Fitting a nanobody to the nonpolar face of an SCP2 domain

A surface built from methionine, leucine and phenylalanine offers a binder plenty to bury but little to steer by. Its flexible side chains can accommodate many shapes, and a polar group brought in needs a partner to replace the water it gives up. That was the problem posed by a largely helical site on an SCP2 sterol-binding domain-containing protein from Pedomonas. All structures and binding effects described here were computed, not measured, and may be mistaken.

Target sequence: MTLAELTEKLRGKAREDLGLRKTIKLDFGNEGIIRFDGTTTPNTVSNDDGPADCTIKVKLADFLDIMTGRKSAQAAFLFGKVRVEGDMGVAMQLSRLVG

Starting nanobody: QVQLQESGGGLVQPGGSLRLSCAASGRTSSSDANSWFRQAPGKEREFVAVAFWAIGRTFYADSVQGRFTVSRDDAKNTVYLQMNSLKPEDTAVYYCAIISPESRFFKPDYWGQGTQVTVSS

Backbone model:
């Protein structure tokens, strides 16, 4: 799954009004960014960089493995493959977006 | 199956302290993470704290940072929330939760029933 495919998947999900009232940035490093803005009506998803309440730093491949259940999020956190900056409470709601 | 039971709630004056307990029964894992949430009347449930014991990291909401502390007693399979310097804004039903090692993106898998904390003069 490419960044563009993931972006469109999450954009479709965001149209469901997820009840998040915060911003989340998925920072895949050299592979780009997905930024979710739950403060707007409708909620938006873009590839533009910007500030966020919570930033998740991870490689795209690792993120996809976590999303599909092939990797444990806690194990990835333990081994430094996932880093969380900002509001940890927002990170714990990420499953509303990525399902 | 895992069942969580909170206790230790009650009425306390501003500036006071209270310790909540969260006893777990059933099958748990040493790799579980433990979290606390709270919900005030008319508001959405909000994050209070989470402890990822396997990595030695604990995170707190800004509103409680420096006042609340999460700890555990492995022998009793019980997690605690020590709440100091309590304010009326801390009034809420407090819930404990478990995040299993299999959780995708740190979603809580099991929730307690809640215990009321009221901070009032």
């Amino acid at each position: 799954m490419t960044l563009a495919e993931l972006t469109e998947k999450l954009r479709g999900k965001a149209r469901e009004d997820l009840g998040l009232r915060k911003t989340i940035k998925l920072d895949f490093g050299n592979e780009g960014i997905i930024r979710f803005d739950g403060t707007t009506t409708p909620n938006t998803v873009s590839n533009d960089d910007g500030p966020a309440d919570c930033t998740i730093k991870v490689k795209l491949a690792d993120f996809l493995d976590i999303m599909t259940g092939r990797k444990s999020a806690q194990a990835a956190f333990l081994f430094g493959k996932v880093r969380v900056e900002g509001d940890m409470g927002v990170a714990m709601q990420l499953s509303r977006l990525v399902g | 199956q895992v069942q969580l039971q909170e206790s230790g709630g009650g009425l306390v004056q501003p500036g006071g302290s209270l310790r909540l307990s969260c006893a777990a029964s059933g099958r748990t894992s040493s790799s579980d993470a433990n979290s606390w949430f709270r919900q005030a009347p008319g508001k959405e449930r909000e994050f209070v704290a989470v402890a990822f014991w396997a990595i030695g990291r604990t995170f707190y909401a800004d509103s409680v940072q420096g006042r609340f502390t999460v700890s555990r007693d492995d022998a009793k399979n019980t997690v605690y929330l020590q709440m100091n310097s309590l304010k009326p804004e801390d009034t809420a039903v407090y819930y404990c939760a478990i995040i299993s090692p299999e959780s995708r993106f740190f979603k809580p898998d099991y929730w307690g029933q809640g215990t009321q904390v009221t901070v009032s003069s």

Residues are numbered sequentially along each chain, without an antibody scheme. At the start, the nanobody's CDR2 lay against target F77, L78 and M88, and framework F37 and F47 met target M92. CDR3 ran across the site, with its backbone hydrogen bonded to target S72 and Q74. This was the first working design, and each variant was compared with the working design of the moment.

The first variant changed CDR3 with R to A at position 104, F to L at 105 and F to Y at 106, and predicted affinity decreased sharply. Alanine could not make arginine's hydrogen bonds to the backbone of target M67 and G99. Leucine gave up target F63, I66 and M67, while tyrosine added a bond to the target A73 backbone. This variant alone could not apportion the cost.

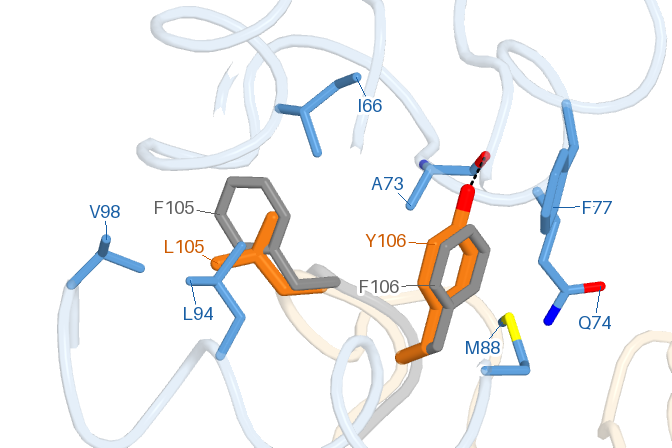
F to L at 105 and F to Y at 106 near target I66, F77 and V98, with old side chains gray, new ones orange and target residues blue. Only one of the repeated predictions is pictured each time, with dashes for its possible hydrogen bonds; some don't hold up in repeat predictions, and the text doesn't count them.

On its own, F to Y at position 106 was computed to be unfavorable. The ring stayed against target A73, Q74, F77 and M88 and again bonded to the A73 backbone, but it left M92. One hydrogen bond probably did not repay the burial of a hydroxyl in such nonpolar surroundings.

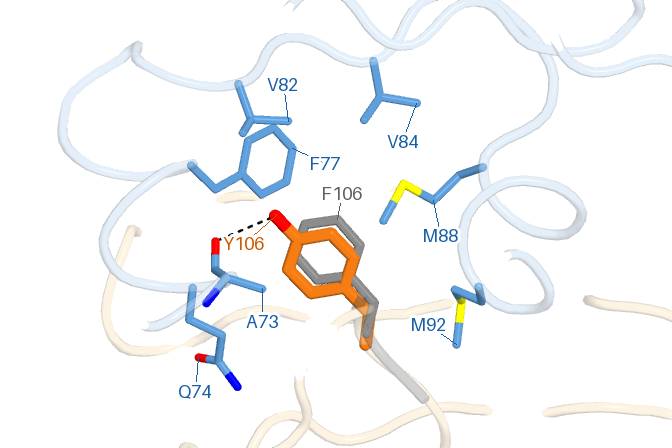
F to Y at 106, with target A73, F77, M88 and M92.

F to L at position 105, also alone, left predicted affinity essentially unchanged and was not kept. Phenylalanine had lain among target F63, I66, M67, L94 and V98. Leucine held I66 and V98 and picked up S95, which binder K107 released. A smaller hydrophobe apparently sufficed here.

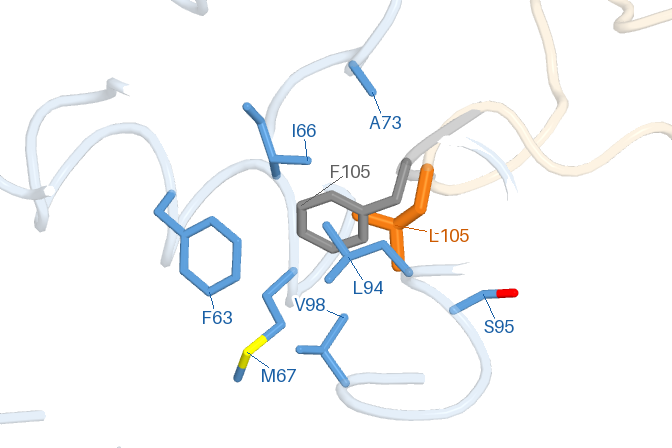
F to L at 105, with target F63, I66, L94 and V98.

In CDR2, F to L at position 52 decreased predicted affinity. The ring had covered target Q74, F77 and M88, whereas leucine reached only F77. The backbone bonds from binder I99, S100 and P101 to target Q74 and S72 also disappeared, suggesting that F52 helped seat CDR3.

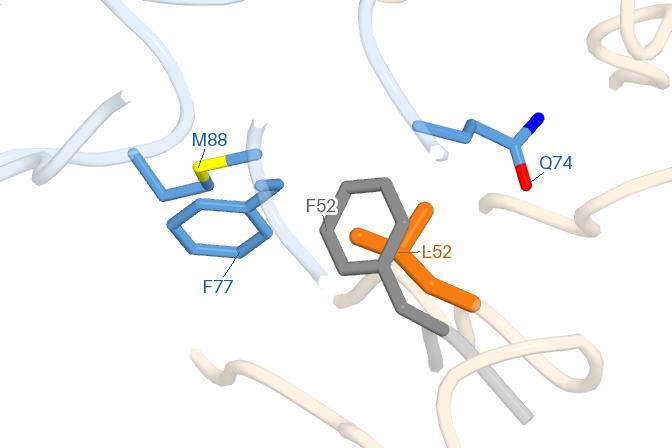
F to L at 52, with target Q74, F77 and M88.

Combining V to Y at position 50 and F to N at 52 in CDR2 with P to I at 108 in CDR3 was computed to be strongly unfavorable. Y50 extended from target M92 to F77 and M88, but N52 traded its packing for a hydrogen bond to Q74. I108 stayed on M92. Nearby bulk did not appear to replace the ring at 52.

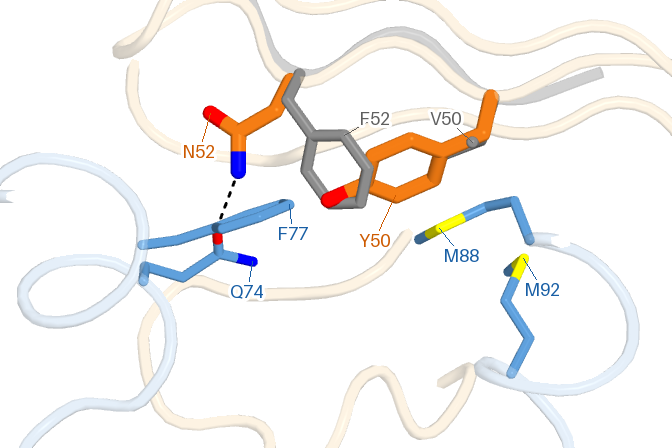
V to Y at 50 and F to N at 52, with target Q74, F77, M88 and M92.

With F to W at position 106, predicted affinity increased. The indole kept target A73, F77 and M88 and exchanged Q74 and M92 for V82, V84 and A91. The pocket seemed to have room for a larger, mostly nonpolar ring, a better use of the space than tyrosine's hydroxyl. This became the working design.

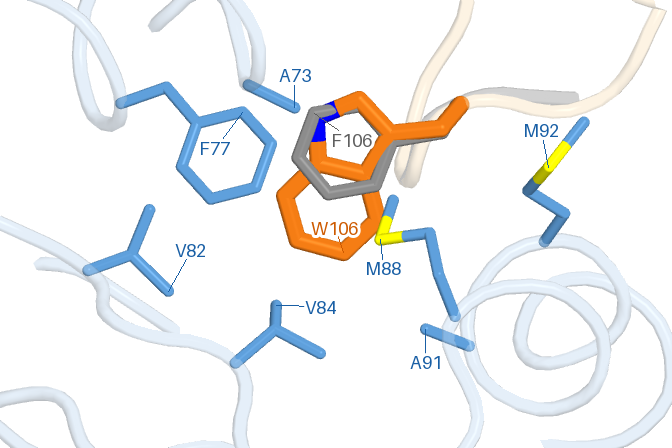
F to W at 106, with target F77, V82, V84 and A91.

P to K at position 108 brought a large decrease in predicted affinity. Proline had rested on target M92, and lysine bonded to that residue's backbone instead. Binder F37 and I99 lost M92 too, and F52 shifted onto it from M88. A long, charged side chain probably disrupted the snug enclosure of this methionine.

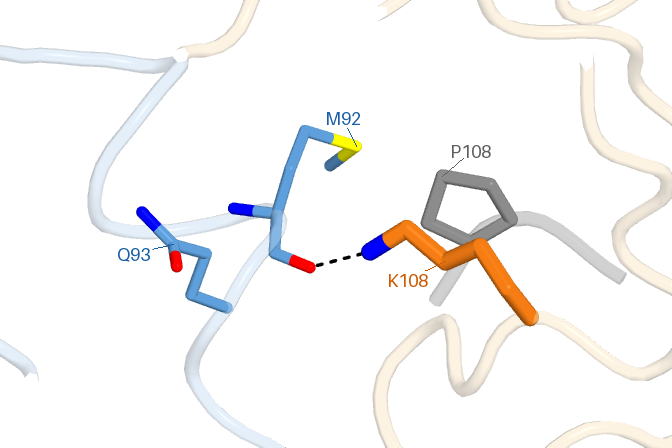
P to K at 108, with target M92 and Q93.

A to G at position 54 in CDR2, with S to D at 100 and P to Y at 108 in CDR3, also decreased predicted affinity greatly. Glycine lost a faint contact with target L78, and the backbone bonds from binder 99 and 100 to target Q74 vanished. Y108 touched target M92, but binder F37 moved from there to Q93, perhaps crowded by the new ring.

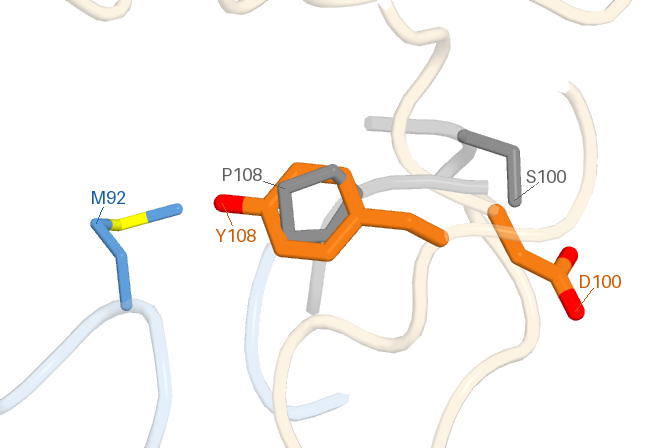
P to Y at 108 and S to D at 100, with target M92.

I to V at position 55 in CDR2, R to S at 104 and F to K at 105 were together computed to be very unfavorable. No reliable complex emerged, so the new contacts were unknown. I55 had covered target F77 and L78, and R104 had bonded to the target backbone. Putting a charge in F105's hydrophobic patch was one plausible cause.

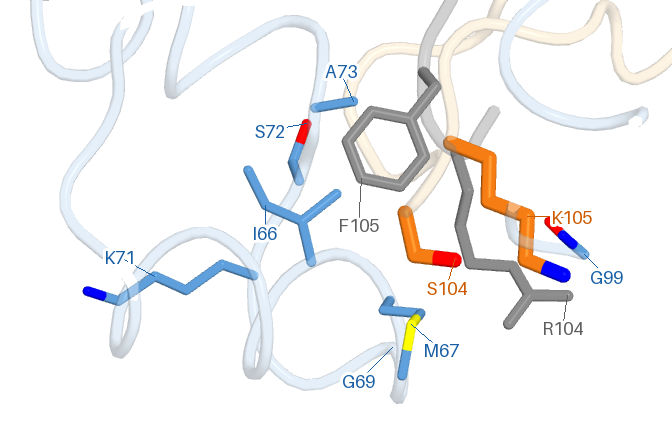
F to K at 105 and R to S at 104, with target I66, M67 and G99.

Predicted affinity decreased steeply with F to Y at position 52 plus P to I at 101 and S to I at 103 in CDR3. Y52 kept its packing and added a bond to target Q74, and I101 reached target A75 and L78. Both isoleucines made backbone bonds to target S72. Meanwhile binder S100, R104 and F105 lost their links to target Q74, M67 and F63, respectively. These shifts did not readily explain so large a penalty.

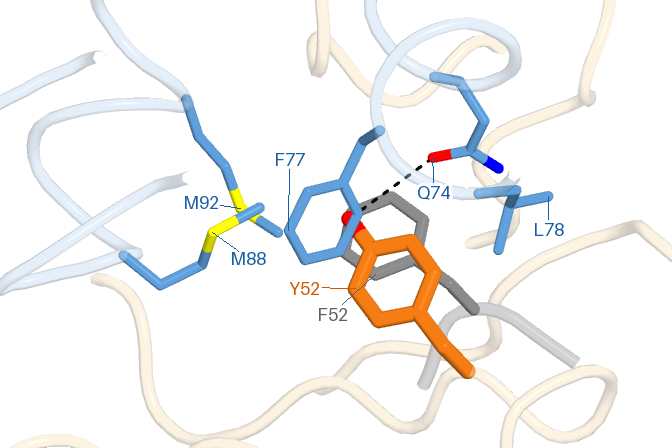
F to Y at 52, with target Q74, F77, L78 and M88.

F to K at position 52 and F to I at 59, both in CDR2, with W to S at 106, were computed to be severely unfavorable. The binding geometry could not be modelled with confidence. All the replaced rings had touched target F77, so this likely stripped away much of the hydrophobic center.

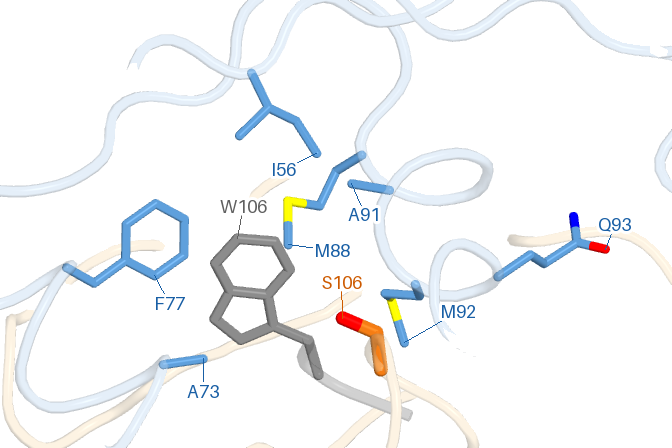
W to S at 106, laid onto the earlier design's pose, with target F77, M88 and A91.

Next came R to I at position 104, F to Y at 105 and P to L at 108, with a large decrease in predicted affinity. I104 swapped arginine's bonds for packing on target I66 and a backbone bond to A73. Y105 bonded to the target M67 backbone but left F63 and L94, and L108 only grazed M92. The new bonds seemed poor compensation for the lost nonpolar fit.

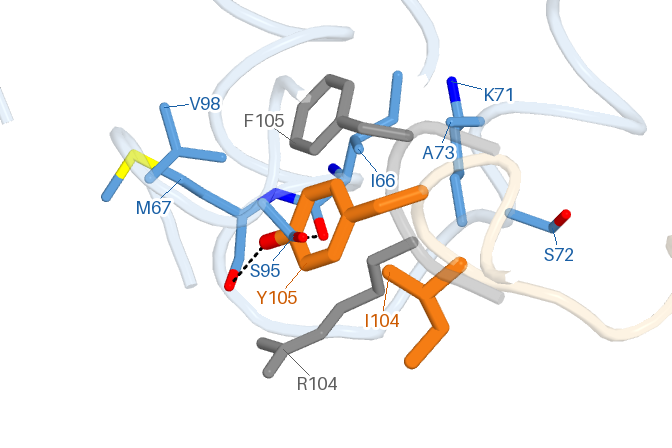
F to Y at 105 and R to I at 104, with target I66, M67, A73 and V98.

V to W at position 50, S to T at 103 and K to R at 107 decreased predicted affinity markedly. T103 remained peripheral, and R107 settled on target S95. W50 spread from target M92 onto F77 and M88, while binder F52 and F59 lost M88 and I55 lost F77. The indole may simply have displaced its neighbors.

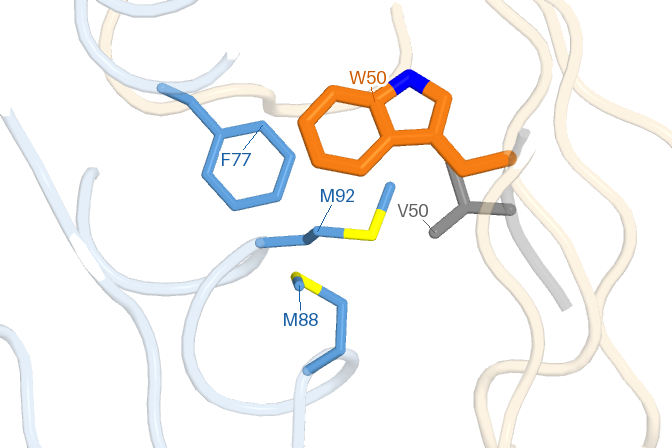
V to W at 50, with target F77, M88 and M92.

F to G at position 52, with I to L at 99 and P to V at 108 in CDR3, was computed to be highly unfavorable and gave no trustworthy arrangement. Glycine removed the ring beside target F77, and the other mutations altered residues that had held target M92. Either disturbance could have mattered.

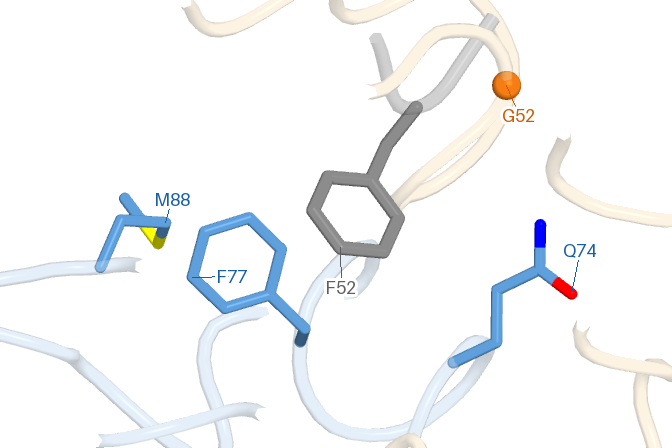
F to G at 52, with target Q74, F77 and M88.

A to V at position 54, P to A at 101 and R to Y at 104 increased predicted affinity. Valine made firm contact with target L78, and A101 retained the backbone bond to target S72. Y104 kept a bond to the target M67 backbone, lost the one to G99, and laid its ring against M67, S95, V98 and G99. Added packing at the edges was a likely reason, though no mutation was isolated. All were carried into the working design.

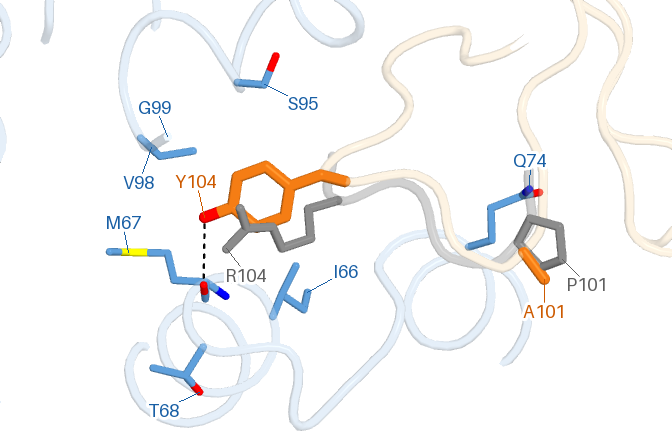
R to Y at 104 and P to A at 101, with target M67, S95, V98 and G99.

Reverting A to P at position 101, Y to R at 104 and W to F at 106 was computed to be unfavorable. P101 still bonded to target S72. Arginine regained its bond to target G99 but lacked tyrosine's packing, and phenylalanine fell short of target V82, V84 and A91. This agreed with the earlier result for tryptophan alone.

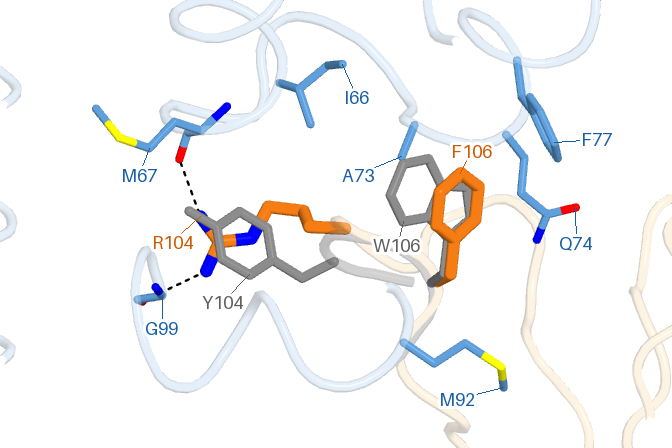
W to F at 106 and Y to R at 104, with target M67, F77, M92 and G99.

For D to Y at position 32 in CDR1, with E to S at 102 and K to R at 107 in CDR3, predicted affinity increased. Aspartate had hardly reached target Q74, whereas tyrosine packed against it and bonded to its backbone. R107 rested on target S95, and position 102 still had no stable contact. Binder F105 gained a backbone bond to target Q74 as I99 and A101 lost theirs to Q74 and S72. The fuller grip on Q74 may have helped, and the whole set entered the working design.

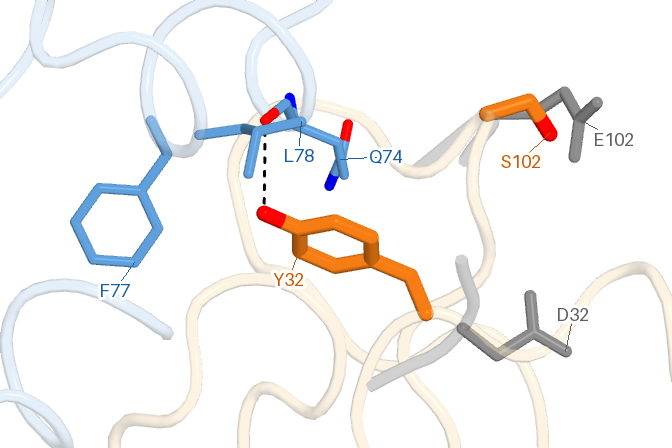
D to Y at 32 and E to S at 102, with target Q74, F77 and L78.

Y to S at position 32, F to Y at 105 and R to H at 107 decreased predicted affinity substantially. Serine lost target Q74, and Y105 gave up target F63, M67 and the backbone bond to Q74. H107 hydrogen bonded to target S95, but binder V50 and I99 came off target M92. The interface appeared to loosen well beyond the mutated positions.

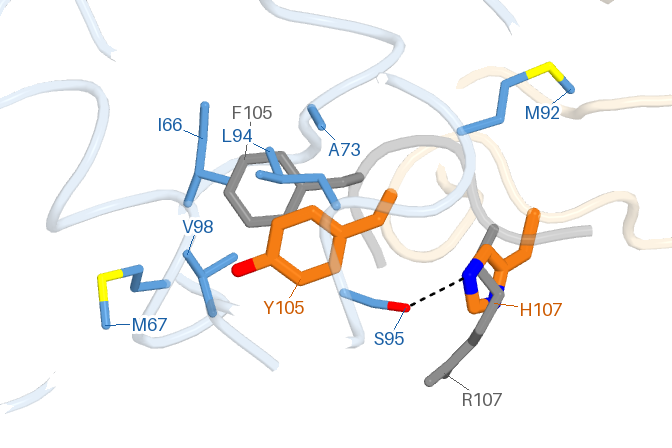
F to Y at 105 and R to H at 107, with target I66, M67, L94 and S95.

S to Q at position 103, Y to F at 104 and W to V at 106 were computed to be deeply unfavorable, with no dependable model of the complex. S103 had been marginal, but phenylalanine lacked the hydroxyl available to bond with the target M67 and V98 backbone. Valine was probably too small for the pocket at target V82, V84 and A91.

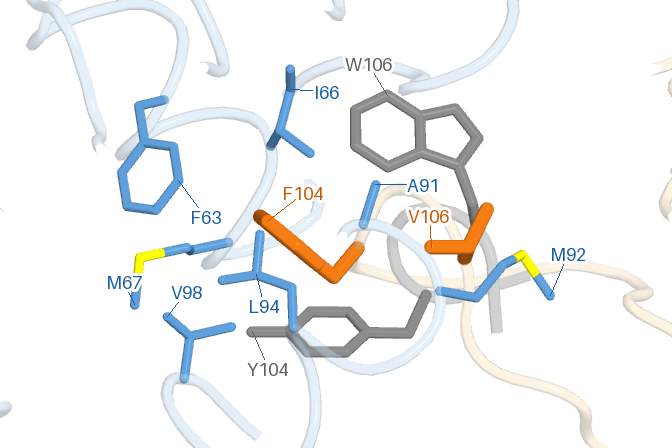
W to V at 106 and Y to F at 104, with target M67, A91, M92 and V98.

The best design overall carried Y32, V54, A101, S102, Y104, W106 and R107. Its interface was modelled with confidence, and its predicted affinity was far above that of the starting nanobody.

Final nanobody: QVQLQESGGGLVQPGGSLRLSCAASGRTSSSYANSWFRQAPGKEREFVAVAFWVIGRTFYADSVQGRFTVSRDDAKNTVYLQMNSLKPEDTAVYYCAIISASSYFWRPDYWGQGTQVTVSS

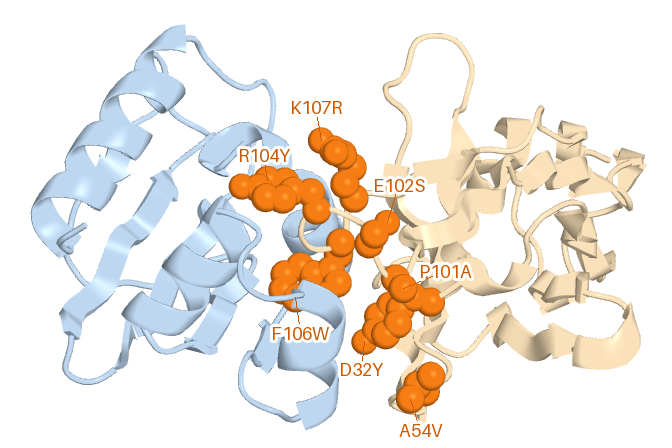
The final complex, with the target pale blue, the binder pale orange and side chains that differ from the start as orange spheres.

For this target, the predictions favor a closely fitted hydrophobic center. That means tryptophan at binder 106 reaching target V82, V84 and A91, phenylalanine at 52 against target F77 and M88, and proline at 108 on target M92, with binder F37, F47, V50 and I99 around it. Position 105 suits a hydrophobe near target I66 and V98, either phenylalanine or leucine. At the rim, the favored design pairs packing with bonds to the target backbone through Y32 and Y104, and adds V54 on target L78, although these were only tested in combinations. The predictions argue against a hydroxyl at 106, a smaller residue at 52 and lysine at 108. Less certainly, they discourage bulky rings at 50 and polar groups at 105. A new hydrogen bond was seldom favored when it came at the expense of nonpolar packing.